# Side-chain changes in a minibinder for acetyltransferase YpeA

The target is acetyltransferase YpeA, or possibly one domain of it: MDDLRIRAAGPADLDAVLAFWKVAAEGVSISDDRDGVAGLVARDPGALLLAESAGGGLAGTVIAGFDGWRCHLYRLAVHPELRRRGVGTALLAAAEERFVRLGGRRADAMVLDRNTAAHPAWRAAGYAPERQWSRWVRPLAP

The starting design is a 64-residue minibinder: EDEVEVKLDEKNILYVYYNGKLVGKRKVDMPLTGVIPLEKFLFLIFYNPETQEFRVVIIPLEEQ

The two are predicted to dock like this:
Amino acid sequence: MDDLRIRAAGPADLDAVLAFWKVAAEGVSISDDRDGVAGLVARDPGALLLAESAGGGLAGTVIAGFDGWRCHLYRLAVHPELRRRGVGTALLAAAEERFVRLGGRRADAMVLDRNTAAHPAWRAAGYAPERQWSRWVRPLAP
Amino acid sequence: EDEVEVKLDEKNILYVYYNGKLVGKRKVDMPLTGVIPLEKFLFLIFYNPETQEFRVVIIPLEEQ
């Protein structure tokens, strides 16, 4: 039986979170810069959720972003040594509870097609791909 | 049959049964807001709205 404490990140957590993502983030990801993550935490203090194990170490993260209309998941990451122990599901449950309390009705996540190992876990958590849409993107000036 | 029953006694001890078998017993100091059976785990979600803190207890079900 594992206990996880899941709480919102504050400004003092940012260095630890950025270092954690270098270890736990899947694939080759552009690391979020510190200013960007600090801006997220300042704008939405409850969005960046941290899972802490009983020993106090960081076990995982998720960004449960609510823009006032839609619910978006980012940066779901679990420490490699703690995978397959339900940490990711616990983080999703906390994020979804946050979304429901904020009036959210549906959550989404961007899951890489080539990250096939993640797909069964997302399906088990109740997520399914939506094939009628595509994501169109434009870089904005710095 | 995947049935979960949760009982809280007057001493704030939570009893969790999965298919009639006791799988969890603990003293609680936060409201239980979710019980999620998923794959080989049972997740108990506790939430404190004043601190906006969650506690999640993960009970493995396959050792039964």
């Amino acid at each position: 039986m594992d206990d996880l404490r899941i709480r919102a990140a504050g400004p003092a957590d940012l260095d630890a979170v950025l270092a954690f993502w270098k270890v736990a983030a899947e694939g080759v990801s552009i690391s979020d810069d510190r200013d960007g993550v600090a801006g997220l935490v300042a704008r939405d203090p409850g969005a960046l959720l941290l899972a802490e194990s009983a020993g106090g170490g960081l076990a995982g993260t998720v960004i449960a972003g609510f823009d006032g209309w839609r619910c978006h998941l980012y940066r779901l990451a679990v420490h490699p040594e703690l995978r397959r122990r339900g940490v990711g599901t616990a983080l999703l449950a906390a994020a979804e509870e946050r979304f429901v309390r904020l009036g959210g009705r549906r959550a989404d996540a961007m899951v890489l097609d080539r990250n096939t190992a993640a797909h069964p876990a997302w399906r088990a958590a109740g997520y399914a791909p939506e094939r009628q849409w595509s994501r169109w993107v434009r870089p904005l000036a710095p | 049959e995947d049935e979960v029953e949760v009982k809280l006694d007057e001493k704030n001890i939570l009893y969790v049964y999965y298919n009639g078998k006791l799988v969890g017993k603990r003293k609680v100091d936060m409201p239980l807001t979710g019980v999620i059976p998923l794959e080989k785990f049972l997740f108990l979600i506790f939430y404190n709205p004043e601190t906006q803190e969650f506690r999640v207890v993960i009970i493995p079900l396959e050792e039964q």

The site combines an edge strand near the target's N-terminus, from Asp2 to Arg7, with a neighbouring helix carrying Thr89, Ala90, Ala93, Ala94, Glu97 and Arg101. The target's Met1, Arg85, Gly86 and Ala124 lie around its margins. The binder's sixth strand pairs with the edge strand through backbone hydrogen bonds, while side chains from its fifth and sixth strands rest on the helix.

All structures and outcomes here are computed predictions, and none is an experimental measurement. Each step modifies the working design, meaning the best design so far, and is compared with it.

## 1. E39W and F54L

With E39W and F54L together, predicted affinity is lower, and the starting design is kept. The binder's Glu39 lies in a loop against the target's Ala124, while its Phe54 covers the target's Ile6, Ala94 and Glu97. The variant has no reliable modelled placement. Leucine may fill the space between strand and helix less completely than an aromatic ring, but the tryptophan could also be responsible.

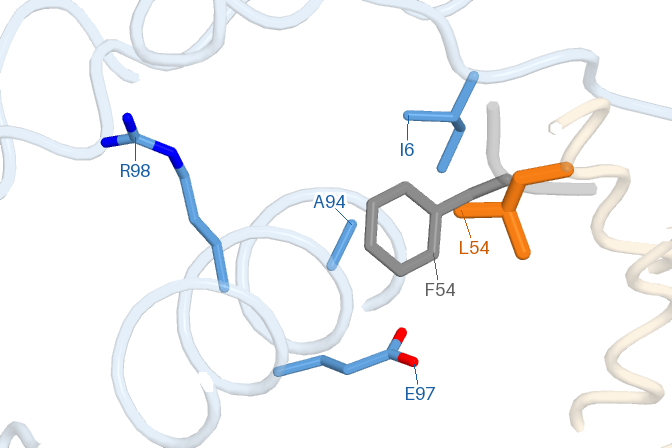
F54L beside the target's Ile6, Ala94, Glu97 and Arg98, with the old side chain in gray, the new one in orange and target residues in blue. The close-ups each come from a single predicted structure, whose polar contacts are dashed; the description keeps to bonds found in a majority of the models.

## 2. E53Q, R55H, V56F and V57Y

The variant carrying E53Q, R55H, V56F and V57Y is predicted to bind far worse and is set aside. All four changes fall on the binder's pairing strand. Glutamine removes the charge that Glu53 offers the target's Arg5, and large rings replace the valines touching the target's Ala90 and Met1. Crowding is plausible, although no dependable bound structure emerges to test it.

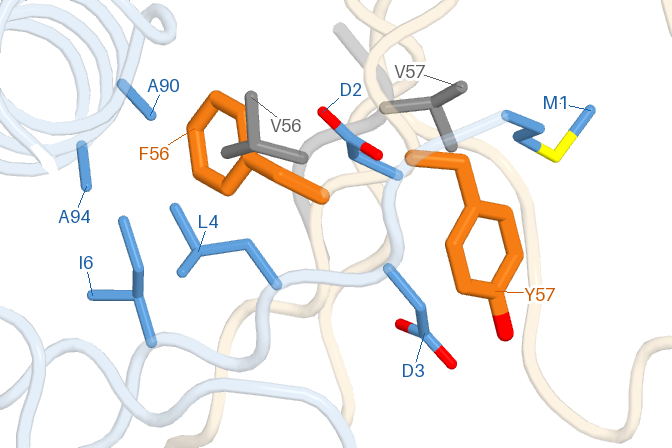
V56F and V57Y with the target's Met1, Asp2, Asp3, Leu4, Ile6, Ala90 and Ala94.

## 3. I36L and E39R

I36L and E39R leave predicted affinity essentially unchanged, and neither is retained. Binder position 36 only grazes the target, at Ala93 before and Thr89 afterwards. Arg39 rests on the target's Ala124 as glutamate does, suggesting that charge matters little here. The binder's Leu38 loses contact with the target's Thr89 at no evident cost.

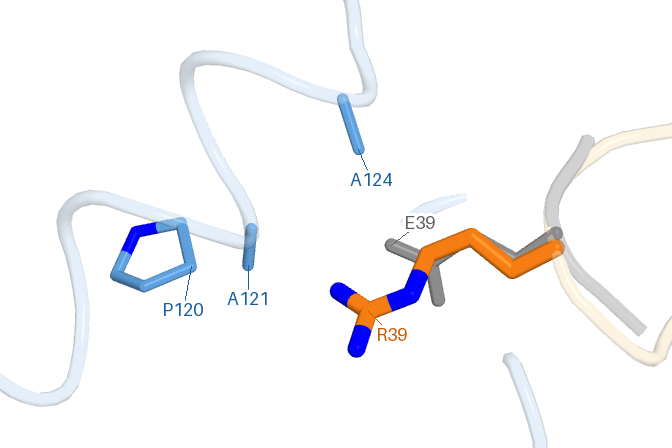
E39R near the target's Pro120, Ala121 and Ala124.

## 4. F43Y

F43Y gives a better predicted binder, which becomes the working design. On the binder's fifth strand, either ring lies over the target's Gly86, Thr89 and Ala90, small residues that leave room for a flat side chain. The added hydroxyl may suit a partly exposed ring edge. The contacts do not explain the gain, however: Tyr43 has the same partners, and the binder's Leu38 no longer reaches the target's Thr89.

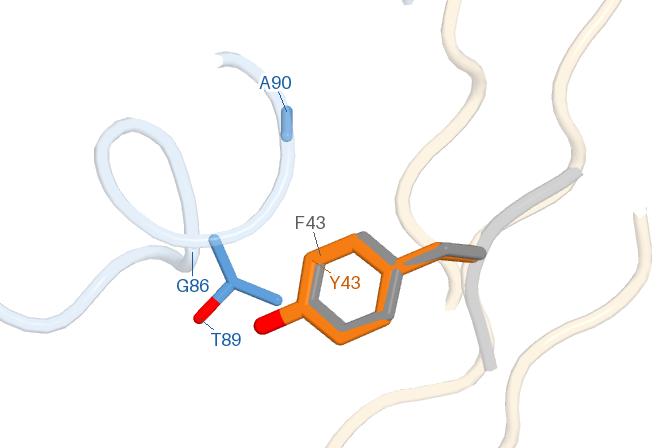
F43Y over the target's Gly86, Thr89 and Ala90.

## 5. R26G, Y43R, Y47V and V56S

After R26G, Y43R, Y47V and V56S, predicted affinity is much lower, so the working design stands. In that design, binder Arg26 forms a salt bridge with target Asp3, binder Tyr43 and Val56 share target Ala90, and binder Tyr47 leans on target Arg101. The variant cannot be positioned with confidence. Losing so much nonpolar surface is a likely cause, though no single change can be blamed.

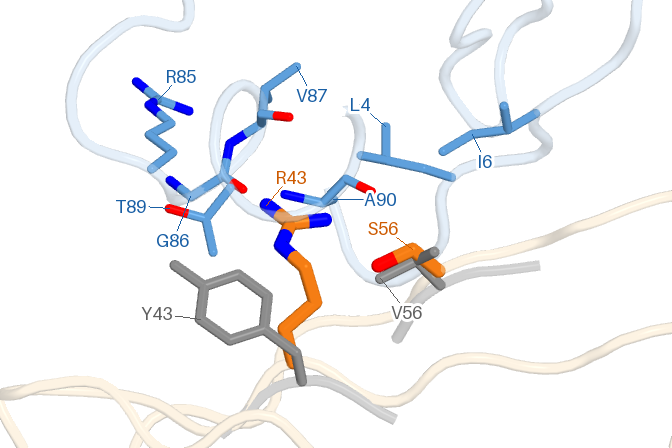
Y43R and V56S, laid onto the earlier design's pose, near the target's Leu4, Ile6, Gly86, Thr89 and Ala90.

## 6. F54K

F54K alone makes a far poorer predicted binder and is discarded. Lys54 keeps the backbone hydrogen bond to the target's Ile6 and gains a salt bridge with its Glu97, but loses the ring's packing against Ile6, Ala94 and Glu97. The binder's Tyr47 also loses the target's Arg101, and its Glu53 loses the target's Arg5 and Arg7. The ring appears to seat this end of the interface, a role that an ion pair does not fill.

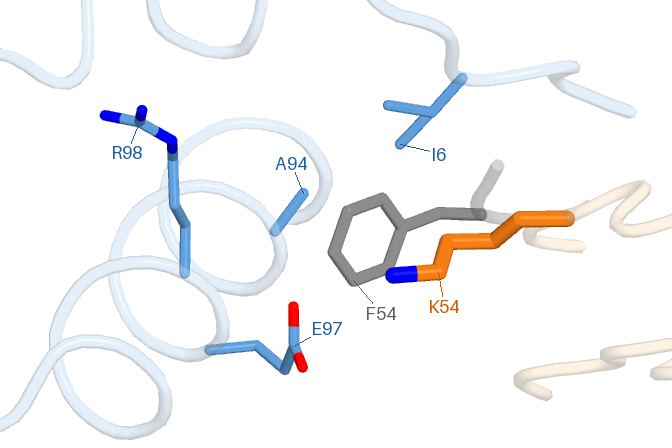
F54K among the target's Ile6, Ala94, Glu97 and Arg98.

## 7. V57I

Predicted affinity is higher with V57I, and the change is carried forward. In the working design, Val57 only brushes the target's Asp2 and Asp3, whereas Ile57 packs against its Met1. The binder's Ile58 and Pro60 also gain contacts, with the target's Asp2 and Met1 respectively. Isoleucine keeps the branched shape that suits a strand, and its extra carbon probably helps hold the target's N-terminus.

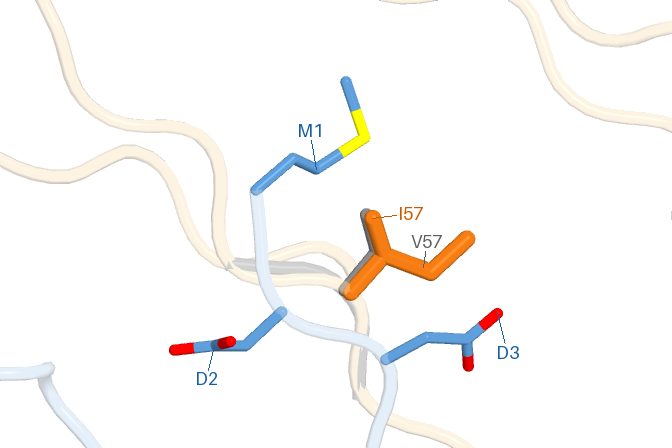
V57I beside the target's Met1, Asp2 and Asp3.

## 8. T33I, F41R, I45M and P49E

The combination of T33I, F41R, I45M and P49E is predicted to bind better, and all four enter the working design. On the fourth strand, Ile33 trades threonine's hydrogen bond to the target's Glu97 for packing against it. Arg41 keeps phenylalanine's contact with the target's Arg85, adds Gly86 and donates a hydrogen bond to the backbone of Arg84.

The longer, flexible Met45 spans the target's Ala93 and Ala94, where isoleucine reaches only the first. In a binder loop, Glu49 forms a salt bridge with the target's Arg101, where proline has no lasting contact. Each could contribute, but their effects cannot be separated in this step.

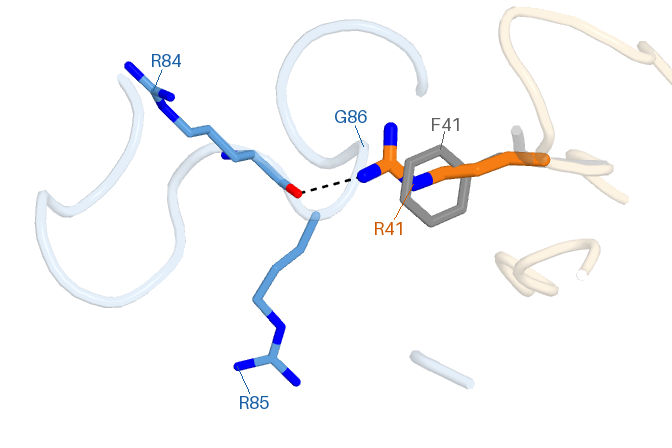
F41R against the target's Arg84, Arg85 and Gly86.

## 9. I36L and E63K

Introducing I36L and E63K makes no appreciable difference to predicted affinity, and the working design stays. Leu36 again exchanges a glancing contact with the target's Ala93 for one with Thr89. Position 63, in the binder's tail, has no persistent partner with either charge. Both seem peripheral to the interface.

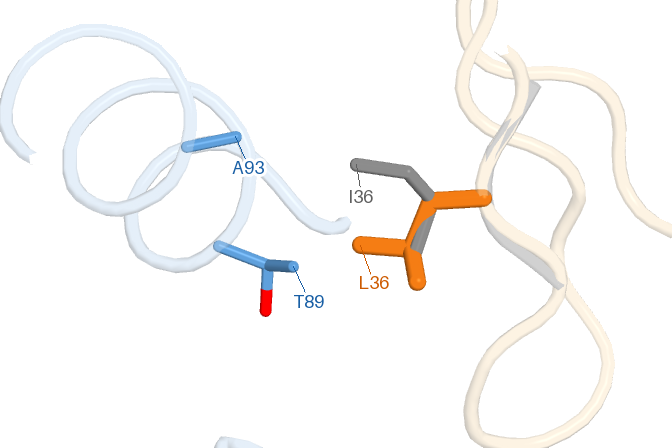
I36L near the target's Thr89 and Ala93.

## 10. L38W

With L38W the design is predicted to bind worse, so leucine remains. Leu38, on the binder's fourth strand, touches the target's Ala124. Tryptophan keeps that contact, reaches the target's Thr89 and hydrogen-bonds to the backbone of Ala124. Elsewhere, binder Arg26 gains target Met1, while binder Glu39 loses target Ala124. These mostly added contacts do not account for the decline, though the bulky indole may fit awkwardly.

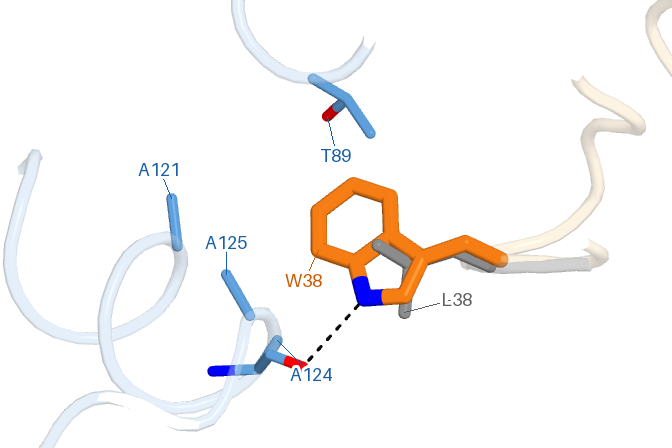
L38W with the target's Thr89, Ala121, Ala124 and Ala125.

## 11. R41K

R41K yields a comparable predicted binder, and arginine is kept. Lysine still packs against the target's Arg85 but gives up both Gly86 and the hydrogen bond to the Arg84 backbone. That bond therefore seems dispensable, and a long side chain lying along Arg85 may be sufficient.

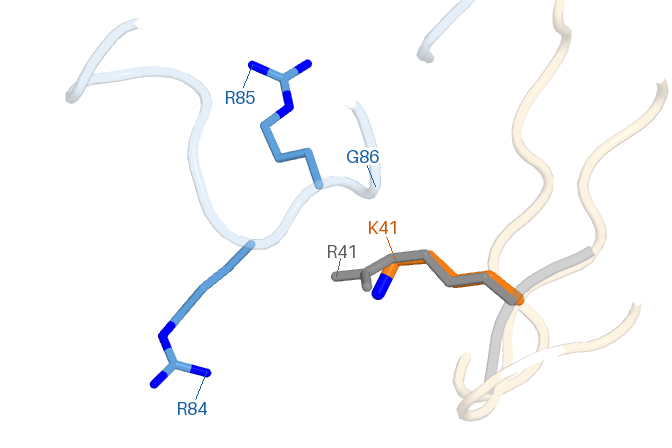
R41K beside the target's Arg84, Arg85 and Gly86.

## 12. E39G and Q52K

Predicted affinity holds level with E39G and Q52K, which are not adopted. Glycine removes the binder loop's contact with the target's Ala124, and neither glutamine nor lysine at binder position 52 engages the target consistently. As in step 3, Glu39 appears to contribute little.

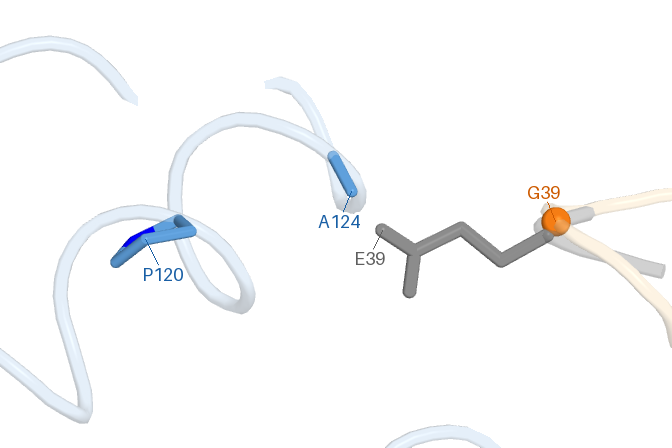
E39G near the target's Pro120 and Ala124.

## 13. E3I and R26A

E3I and R26A together produce a better predicted binder, and both are carried forward. Binder position 3 has no stable target contact before or after. On the third strand, Ala26 gives up arginine's packing and salt bridge with the target's Asp3.

Other contacts rearrange. The target's Arg5 now pairs with the binder's Asp29 instead of Glu53, and the binder's Arg55 packs against Arg5 despite their like charges. The binder's Pro60 loses the target's Met1. The new arrangement may be more favorable, or Ile3 may act through the binder's own fold; neither change is tested alone.

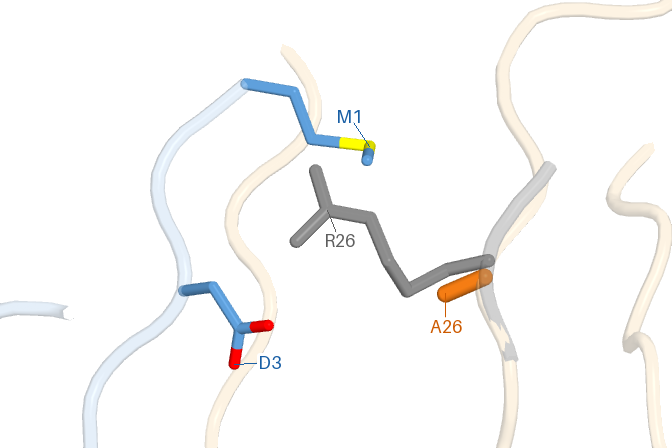
R26A near the target's Met1 and Asp3.

## 14. K11G

The K11G variant is predicted to bind about as well as the working design, which is retained. Position 11 sits in a binder loop away from the target, so removing its side chain costs no contact.

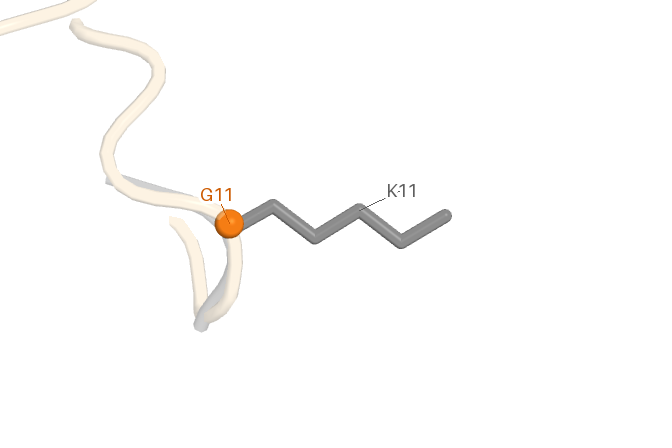
K11G, with no target residue close enough to be drawn.

## 15. E39G

On its own, E39G leaves predicted affinity much as it is and is not kept. Both position 39 and the binder's neighbouring Leu38 lose contact with the target's Ala124, which suggests that this margin of the site adds little.

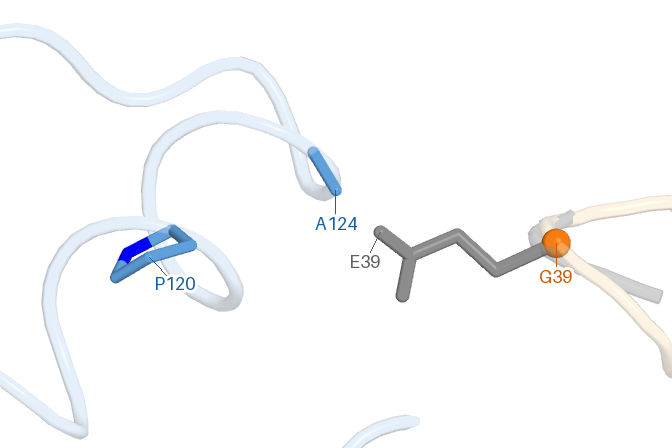
E39G with the target's Pro120 and Ala124.

## 16. M45Q, E49A, E53K and I58A

M45Q, E49A, E53K and I58A make the design a much poorer predicted binder, and all are dropped. Gln45 brings a polar amide to the position covering the target's Ala93 and Ala94, and Ala49 cannot form the salt bridge with its Arg101. Lys53 puts a positive charge where glutamate meets the target's Arg7, and Ala58 shortens a side chain resting on the target's Asp2 and Gly86. Any of these could matter, and no trustworthy placement is available to distinguish them.

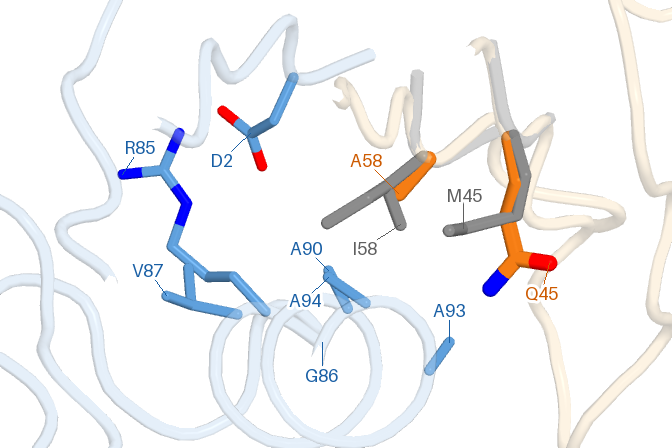
I58A and M45Q, laid onto the earlier design's pose, near the target's Asp2, Gly86, Ala93 and Ala94.

## 17. N48S

Predicted affinity is effectively the same with N48S, so asparagine stays. Although position 48 lies between two binder residues that contact the target's Arg101, neither small polar side chain makes a sustained contact of its own.

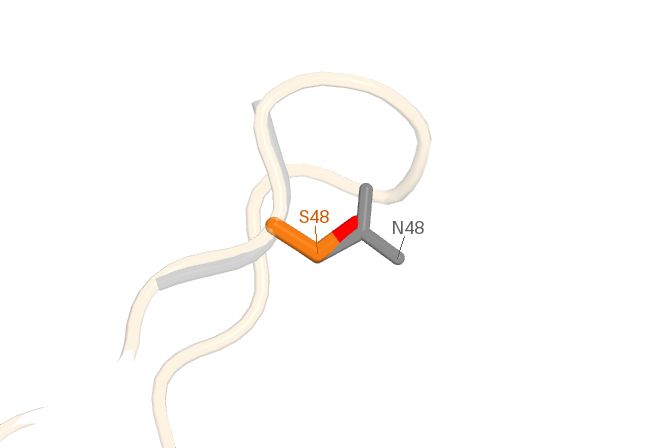
N48S, with no target residue near enough to be shown.

## The resulting design

The best design overall is the one from step 13: EDIVEVKLDEKNILYVYYNGKLVGKAKVDMPLIGVIPLEKRLYLMFYNEETQEFRVIIIPLEEQ

It carries E3I, R26A, T33I, F41R, F43Y, I45M, P49E and V57I. It is predicted to bind far better than the starting design, and its interface is modelled with confidence.

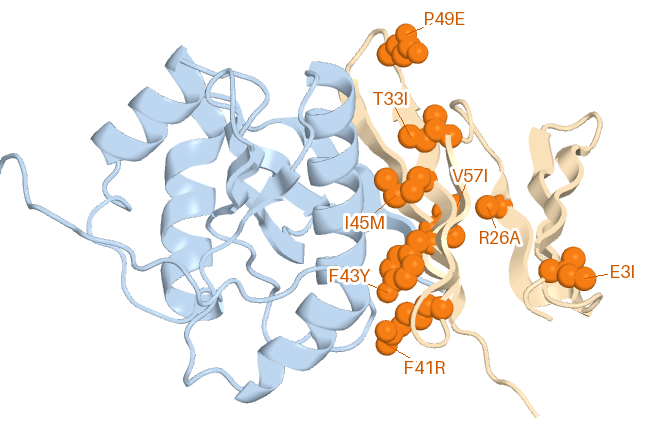
The whole final complex, with the target in pale blue, the binder in pale orange and side chains that differ from the start as orange spheres.

## What the predictions favor at this site

The predictions favor a binder that extends the target's sheet and covers the adjacent helix with largely nonpolar side chains. Binder positions 54, 56 and 58 pair through their backbones with the target's Ile6, Leu4 and Asp2. Single changes support phenylalanine at 54 between the target's Ile6 and Ala94, tyrosine at 43 over its Gly86, Thr89 and Ala90, and isoleucine at 57 against its Met1. Val56, Ile58, Met45, Ile33 and Tyr47 complete the binder's packing surface, although none is tested individually.

Charged residues line the rim. The binder's Glu49, Asp29 and Arg55 pair with the target's Arg101, Arg5 and Asp3 respectively, and either arginine or lysine serves at binder position 41. Position 39 tolerates glycine, and the changes tried at 11, 36, 48, 52 and 63 have little predicted effect.

The predictions argue against exchanging the ring at 54 for a charge, enlarging Leu38 to tryptophan, or making the combined polar, shortened or bulky replacements tried across the fifth and sixth strands. A new salt bridge or hydrogen bond does not by itself raise predicted affinity, and preserving the close nonpolar fit between the target's strand and helix appears to matter more.